# Designing a minibinder against ribonuclease HI

A tryptophan, with its broad aromatic ring, sits on a helix at the binding site of ribonuclease HI from Alteromonadales. Here a 93-residue minibinder is modified against that site. All structures and binding effects described are computed, not measured.

Target sequence: MTKALDDSLRVYFYSSWSGQTKKGGWSFLMTRKGPEGELQRSGLSGAVSATTQQQMELIAVLEAFKRINERNLADRPITVYTSSNYINQGINEWMEGWKVKGWKGGNKKPVQNAELWKKLDKFNEHFKPSWELITNEGDHPAFSEVKAAAVKANRK

Starting binder: SEEERKRRAFEELDNIAVKYFSKLAKHWEIYGDDSDIAKALEIFFDLIKDKFEKYGLDLDEFKRRFLERVKGQDFDAPELYGIFQNTLRELLQ

Co-folded model of the target and the binder:
């Protein structure tokens, strides 16, 4: 079922990464209801070198939060939608333990992508968004759009 | 399409893996991680066996690549999950 429109800022992100080129495309799309009831949209995509798909997923969502911070878009509740189990589990389950252990993994080396996770943690603590896992893409037309944008950015 | 089939295979296997390694992380947090990583991984390989068969994927090759990456190191459960994702993406190429 399509979610009902509300006043929240809805944030979508996606990344597409190639192990052969070590390059990825990232994208975010944010939507909200404007003062006149109109749909307002803000999005960006780009390409960057990255070592893994997980790194690209972190980059994509961090770019969305950078936009939120730069444009002062946190004047309403924020909901971040993602299909990434890696991001979802990190936010909801794993980061608490990483912080307690000083961001060290089982082998006493830094947790993989620790610096990116630390940045996301700061945004998460500051903006306190809701996180929702996308289980039915049909409920989220913006997600198909952001996926296509990330794939297109990756081909540049 | 083949791309859609590969995407679906990754999603279904990833859902199994994230649940398993999340439970493993919690278990090791409570009881310590003196546990045998090899035993934990054999349990995991049994959990993903049916989906590998469903999608015609080579489980023996996946196990070989995965175990080579984890051999000789004390990875925690979130790290093992990350290695799973990378290994599966390579296999699906």
């Amino acid at each position: 079922m399509t979610k009902a429109l509300d006043d929240s800022l809805r944030v979508y992100f996606y990344s597409s990464w190639s192990g052969q080129t070590k390059k990825g495309g990232w994208s975010f799309l944010m939507t909200r209801k404007g003062p006149e009831g109109e749909l307002q949209r803000s999005g960006l995509s780009g390409a960057v070198s990255a070592t893994t798909q997980q790194q690209m997923e972190l980059i994509a969502v961090l770019e969305a939060f950078k936009r939120i911070n730069e444009r002062n878009l946190a004047d309403r509740p924020i909901t971040v939608y993602t299909s990434s189990n890696y991001i979802n589990q990190g936010i909801n389950e794993w980061m608490e333990g990483w912080k307690v252990k000083g961001w060290k993994g089982g082998n006493k080396k830094p947790v993989q992508n620790a610096e990116l996770w630390k940045k996301l943690d700061k945004f998460n603590e500051h903006f306190k968004p809701s996180w929702e896992l996308i289980t039915n893409e049909g409920d989220h037309p913006a997600f198909s759009e952001v996926k296509a944008a990330a794939v297109k950015a990756n081909r540049k | 399409s083949e791309e859609e089939r590969k995407r679906r295979a990754f999603e279904e296997l990833d859902n199994i893996a994230v649940k398993y390694f999340s439970k493993l992380a919690k278990h090791w947090e409570i009881y310590g991680d003196d546990s045998d990583i090899a035993k934990a991984l054999e349990i995991f390989f049994d959990l993903i066996k049916d989906k590998f068969e469903k999608y015609g994927l080579d489980l023996d090759e996946f196990k070989r690549r995965f175990l080579e990456r984890v051999k000789g190191q004390d990875f925690d459960a979130p790290e093992l999950y990350g290695i799973f994702q990378n290994t599966l993406r390579e296999l699906l190429q």

The tryptophan is the target's W94, which meets P78 and Y81 on binder helix 4. Binder helix 1 runs past the target's N85, Q89 and E93. Each mutant carries swaps in the binder and is compared with the template, the best design so far.

## D14R

What happens when an acid on helix 1 becomes a long base?

Result: D14R is predicted to bind much more weakly. D14 hydrogen-bonds to target N85, whereas the mutant cannot be placed reliably. Arginine probably cannot replace aspartate as a hydrogen-bond acceptor.

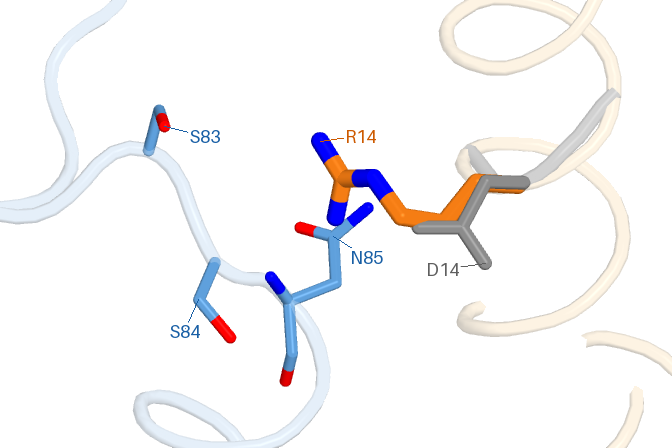
D14R overlaid on the template's pose near target S83, S84 and N85, with the old side chain gray, the new one orange and target residues blue. Here and below, any dashes link polar atoms that lie close in one sampled model; a bond that most other predictions lack is treated as absent in the text.

## V18Y/E79Q

How does a larger ring on helix 1 combine with a neutral amide on helix 4?

Result: Predicted binding is far weaker for V18Y/E79Q. Y18 keeps valine's contacts with target N85 and Q89, adding hydrogen bonds to N88 and Q89. Q79 bonds to target N107 instead of G106 and leaves G105. Binder K26 also loses its salt bridge to target E93. Either swap could be responsible.

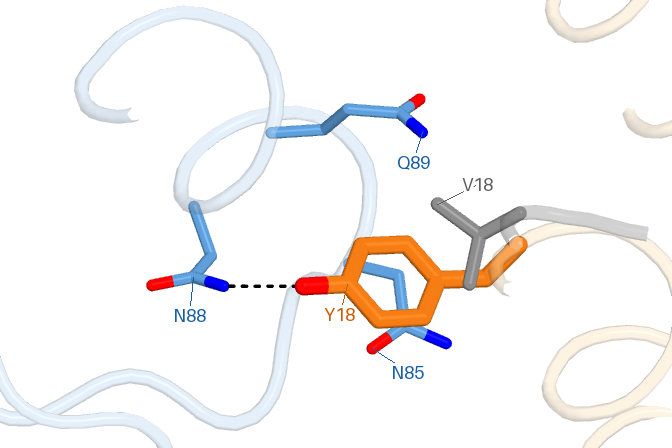
V18Y with target N85, N88 and Q89.

## S22W

Can tryptophan stand in for a serine on helix 1?

Result: S22W is expected to bind much more weakly. Serine's hydrogen bond to target Q89 gives way to bonding and packing against E93, and binder K26 loses its salt bridge there. The bulky ring may displace that charge pair.

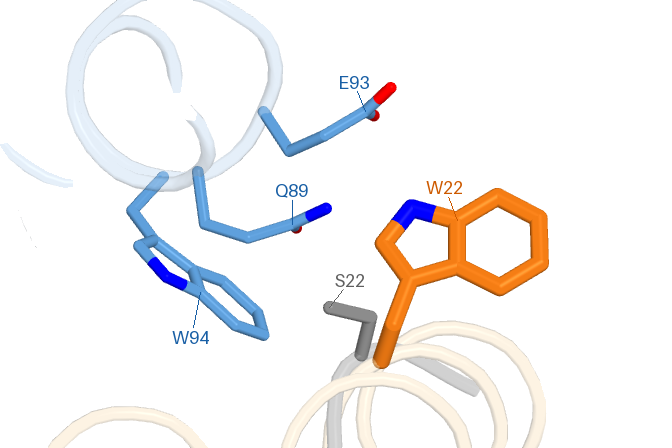
S22W with target Q89, E93 and W94.

## Y81W/N86E

What do a bigger ring and an added acid do on helix 4?

Result: With Y81W/N86E, modelled binding weakens sharply, and no dependable arrangement emerges. In the template, Y81 rests against target Y86 and W94, while N86 grazes target T52 and Q54. Crowding or the new charge could be the cause.

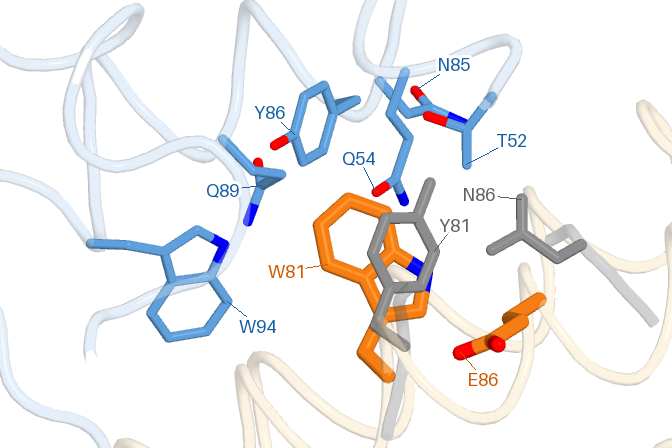
Y81W/N86E with target T52, Q54, N85, Y86, Q89 and W94.

## Q73K

Does a positive charge matter in the loop before helix 4?

Result: Q73K is predicted to bind about as tightly as the template, which stays. Q73 only brushes target N107, and lysine finds no lasting partner.

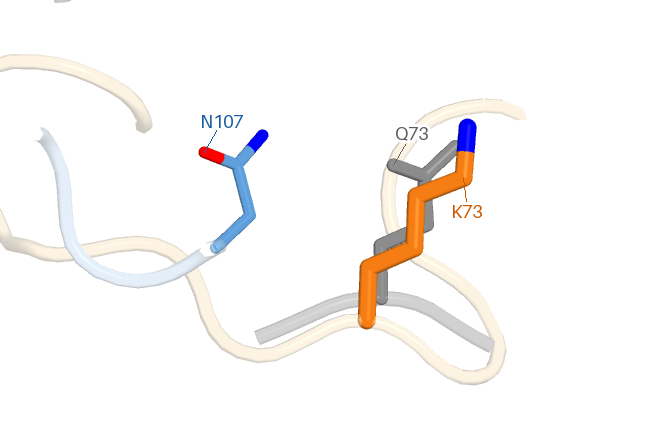
Q73K with target N107.

## P78W/E79Q

What follows from changing adjacent residues early in helix 4?

Result: P78W/E79Q is computed to bind far more weakly, with its position uncertain. The template's P78 lies against target W94, and E79 engages G105 and G106. Tryptophan may be too large for proline's space, though E79Q could also contribute.

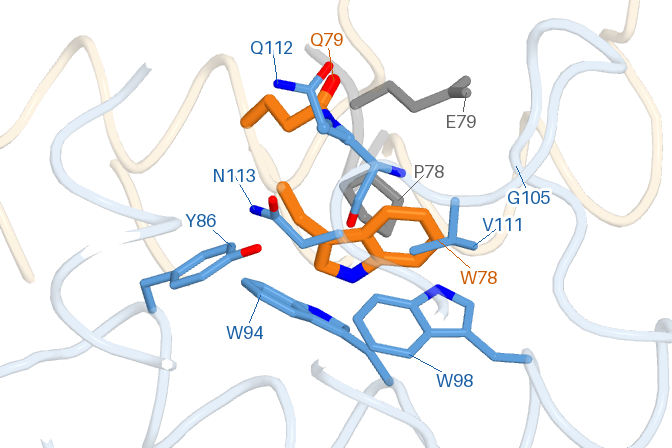
P78W/E79Q with target Y86, W94, W98, G105, V111, Q112 and N113.

## D74H

Can histidine replace a loop aspartate?

Result: Much weaker binding is predicted for D74H, which has no reliable placement. D74 bonds backbone to backbone with target N107, so this contact does not directly explain a side-chain effect. Aspartate may help shape the binder's loop.

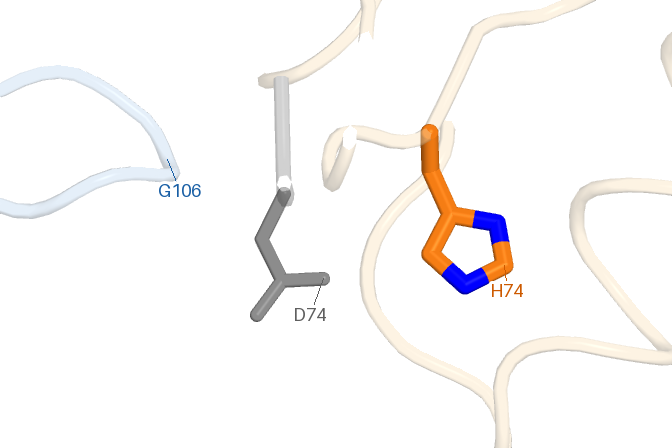
D74H overlaid on the template's pose near target G106.

## D14E/E79Q

How do two conservative swaps fare together?

Result: D14E/E79Q is predicted to bind much more weakly, and its fit is unresolved. Glutamate may overreach the bond D14 makes to target N85, while glutamine removes the charge beside target G105 and G106. Their effects cannot be separated.

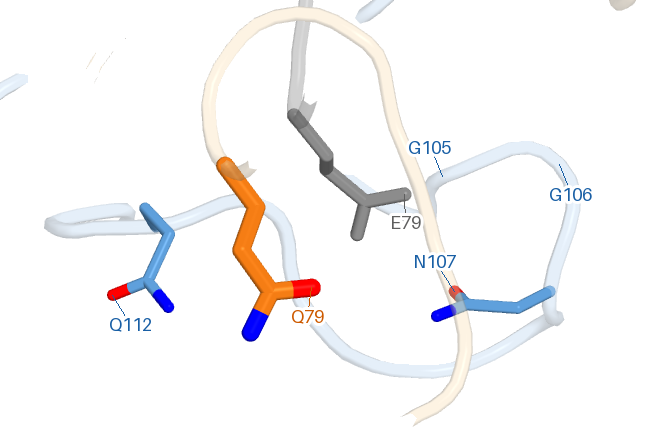
E79Q with target G105, G106, N107 and Q112.

## E79D/Y81T

What if two helix 4 side chains shrink?

Result: Expected binding is far weaker with E79D/Y81T, and no convincing complex forms. Aspartate may fall short of target G106, and threonine lacks a ring to cover target Y86 and W94.

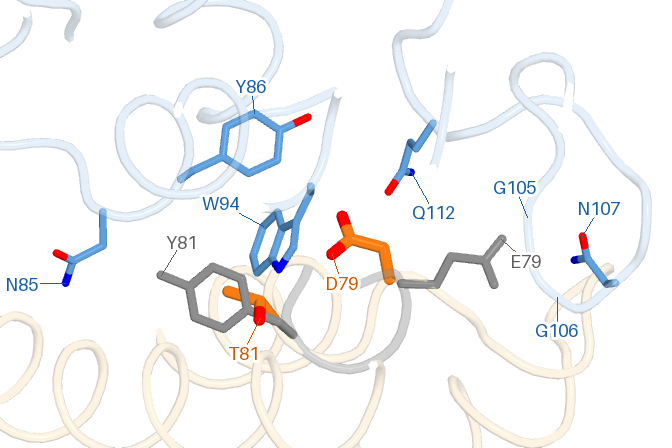
E79D/Y81T overlaid on the template's pose near target N85, Y86, W94, G105, G106, N107 and Q112.

## D74H/Y81R

How does the loop histidine behave alongside arginine on helix 4?

Result: D74H/Y81R is modelled as binding much more weakly, without a trustworthy placement. The template touches target N107 through D74, and target Y86 and W94 through Y81. Since D74H alone has a similar outcome, arginine's effect is unknown.

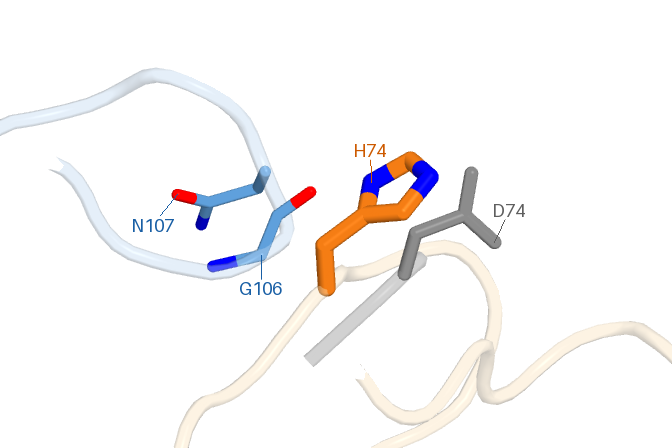
D74H overlaid on the template's pose near target G106 and N107.

## D33V/Y81F

What comes of removing a loop charge and a ring hydroxyl?

Result: D33V/Y81F is predicted to bind more tightly and becomes the template. F81 keeps the contacts with target Y86 and W94 and adds N85. Losing the hydroxyl may let the ring settle closer. Neither D33 nor V33 holds a persistent target contact here, but the swaps are not tested separately.

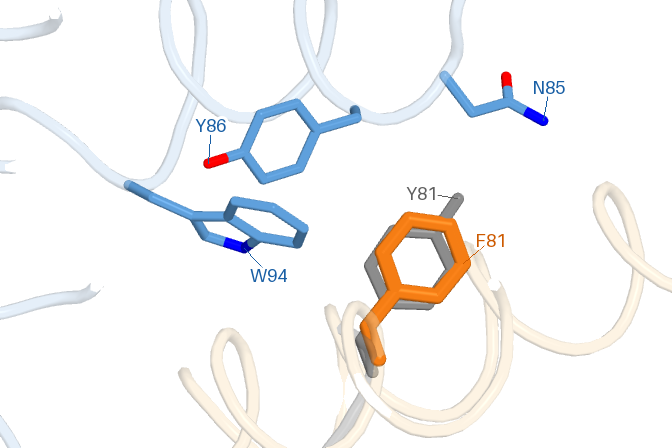
Y81F with target N85, Y86 and W94.

## F75S/Q85R

What about a smaller loop residue and a charged one on helix 4?

Result: For F75S/Q85R, computed binding is much weaker and the arrangement is unclear. F75 only skims target G106 and N107 but may support the binder's loop. Arginine may also disrupt the hydrogen bond from Q85 to target Q54.

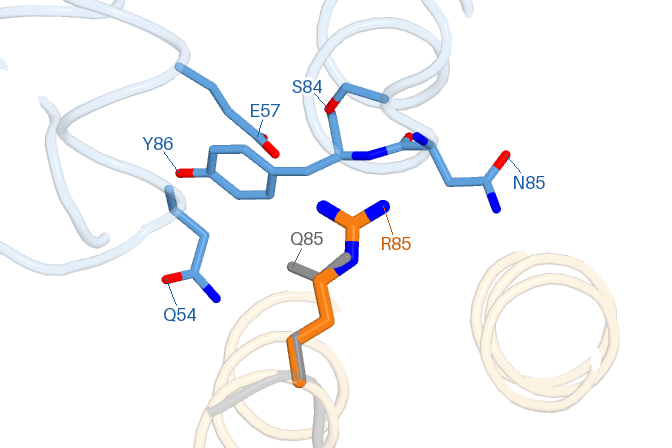
Q85R overlaid on the template's pose near target Q54, E57, S84, N85 and Y86.

## E11R/R89N

What happens when charges change on both helices?

Result: E11R/R89N leaves predicted binding about the same, and neither swap is kept. R11 removes E11's like-charge pairing with target E137 but gains no stable partner. N89 trades arginine's packing against target Q53 and salt bridge to E57 for a hydrogen bond to Q53. Gain and loss may cancel.

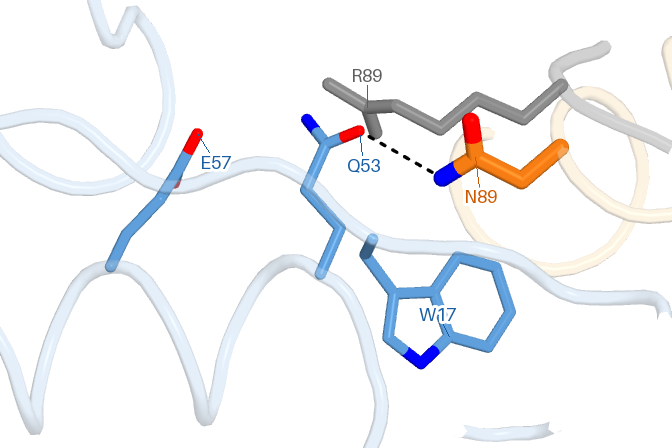
R89N with target W17, Q53 and E57.

## Q73K with D33V/Y81F

How does the loop lysine fare on the current template?

Result: Q73K is now expected to bind more tightly and is carried forward. K73 again has no lasting contact, where glutamine grazes target N107. Elsewhere, binder E79 meets target Q112, and binder E90 gains contact with G19 and a salt bridge to K22. Binder D74 loses its backbone pairing with N107. Any benefit seems indirect.

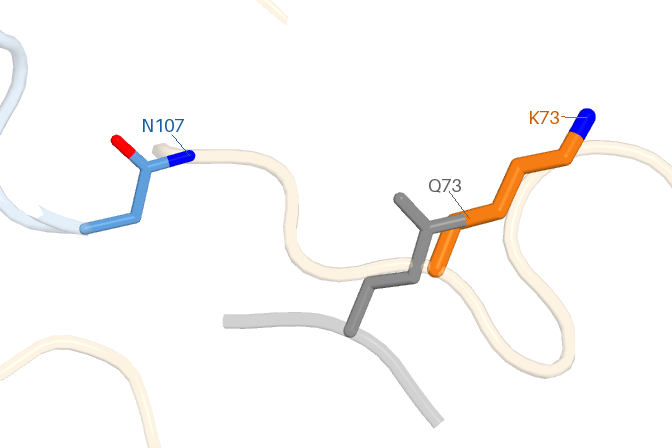
Q73K with target N107.

## N15H/A25H

What do two histidines do on helix 1?

Result: Tighter binding is predicted for N15H/A25H, which becomes the template. H15 gives up asparagine's hydrogen bond to target N85, while H25 lies against target E93 and W94, where alanine hardly reaches W94. Binder E79 gains a bond to target N107, and binder S22 loses its bond to Q89. The added ring contact plausibly helps, though neither swap is isolated.

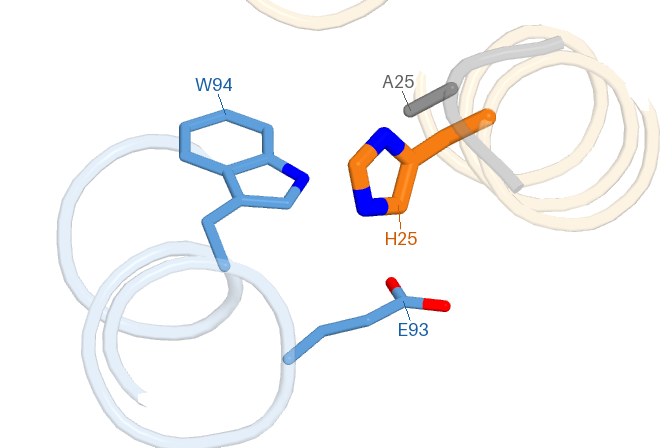
A25H with target E93 and W94.

## V18H

Can histidine replace the valine on helix 1?

Result: V18H is predicted to bind far more weakly, so the template stays. H18 still contacts target N85 and Q89 and adds a backbone hydrogen bond to Q89. These contacts do not explain the loss, although a ring may fit less comfortably than valine.

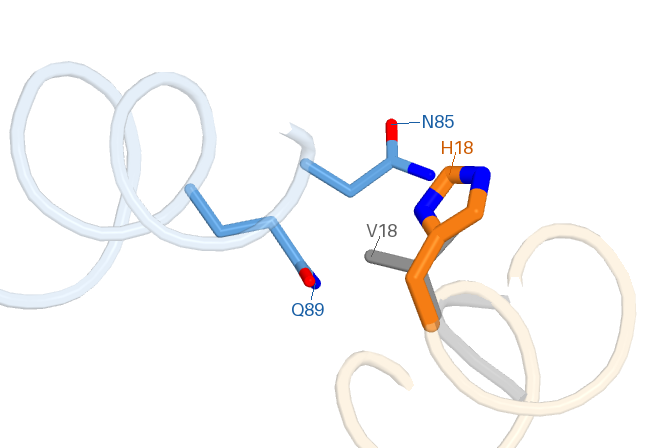
V18H with target N85 and Q89.

## The final design

The best design carries N15H/A25H/D33V/Q73K/Y81F. It has a confidently modelled interface and is predicted to bind much more tightly than the start.

Final binder: SEEERKRRAFEELDHIAVKYFSKLHKHWEIYGVDSDIAKALEIFFDLIKDKFEKYGLDLDEFKRRFLERVKGKDFDAPELFGIFQNTLRELLQ

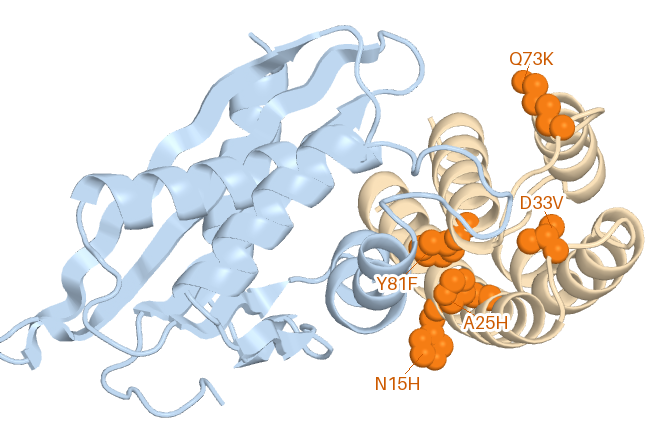
The final complex, with the target pale blue, the binder pale orange and the changed side chains as orange spheres.

## What this target wants

The predictions favor close packing around target W94, supplied by compact P78, aromatic F81 and the H25 ring. Beside target N85 and Q89, they favor a short acid at binder position 14 and compact valine at 18. Small S22 bonds to target E93 in the final model.

Binder D74, D76 and E79 hold the target's G106–N107 loop. Further along helix 4, the amides Q85 and N86 bond to target Q54, and E90 pairs with target K22.

The predictions argue against arginine at binder position 14, rings at 18, tryptophan at 22 and histidine at 74. Changes at 78, 79 and 85, and replacements other than phenylalanine at 81, also warrant caution, though they appear only in combinations. Added hydrogen bonds alone do not ensure tighter predicted binding.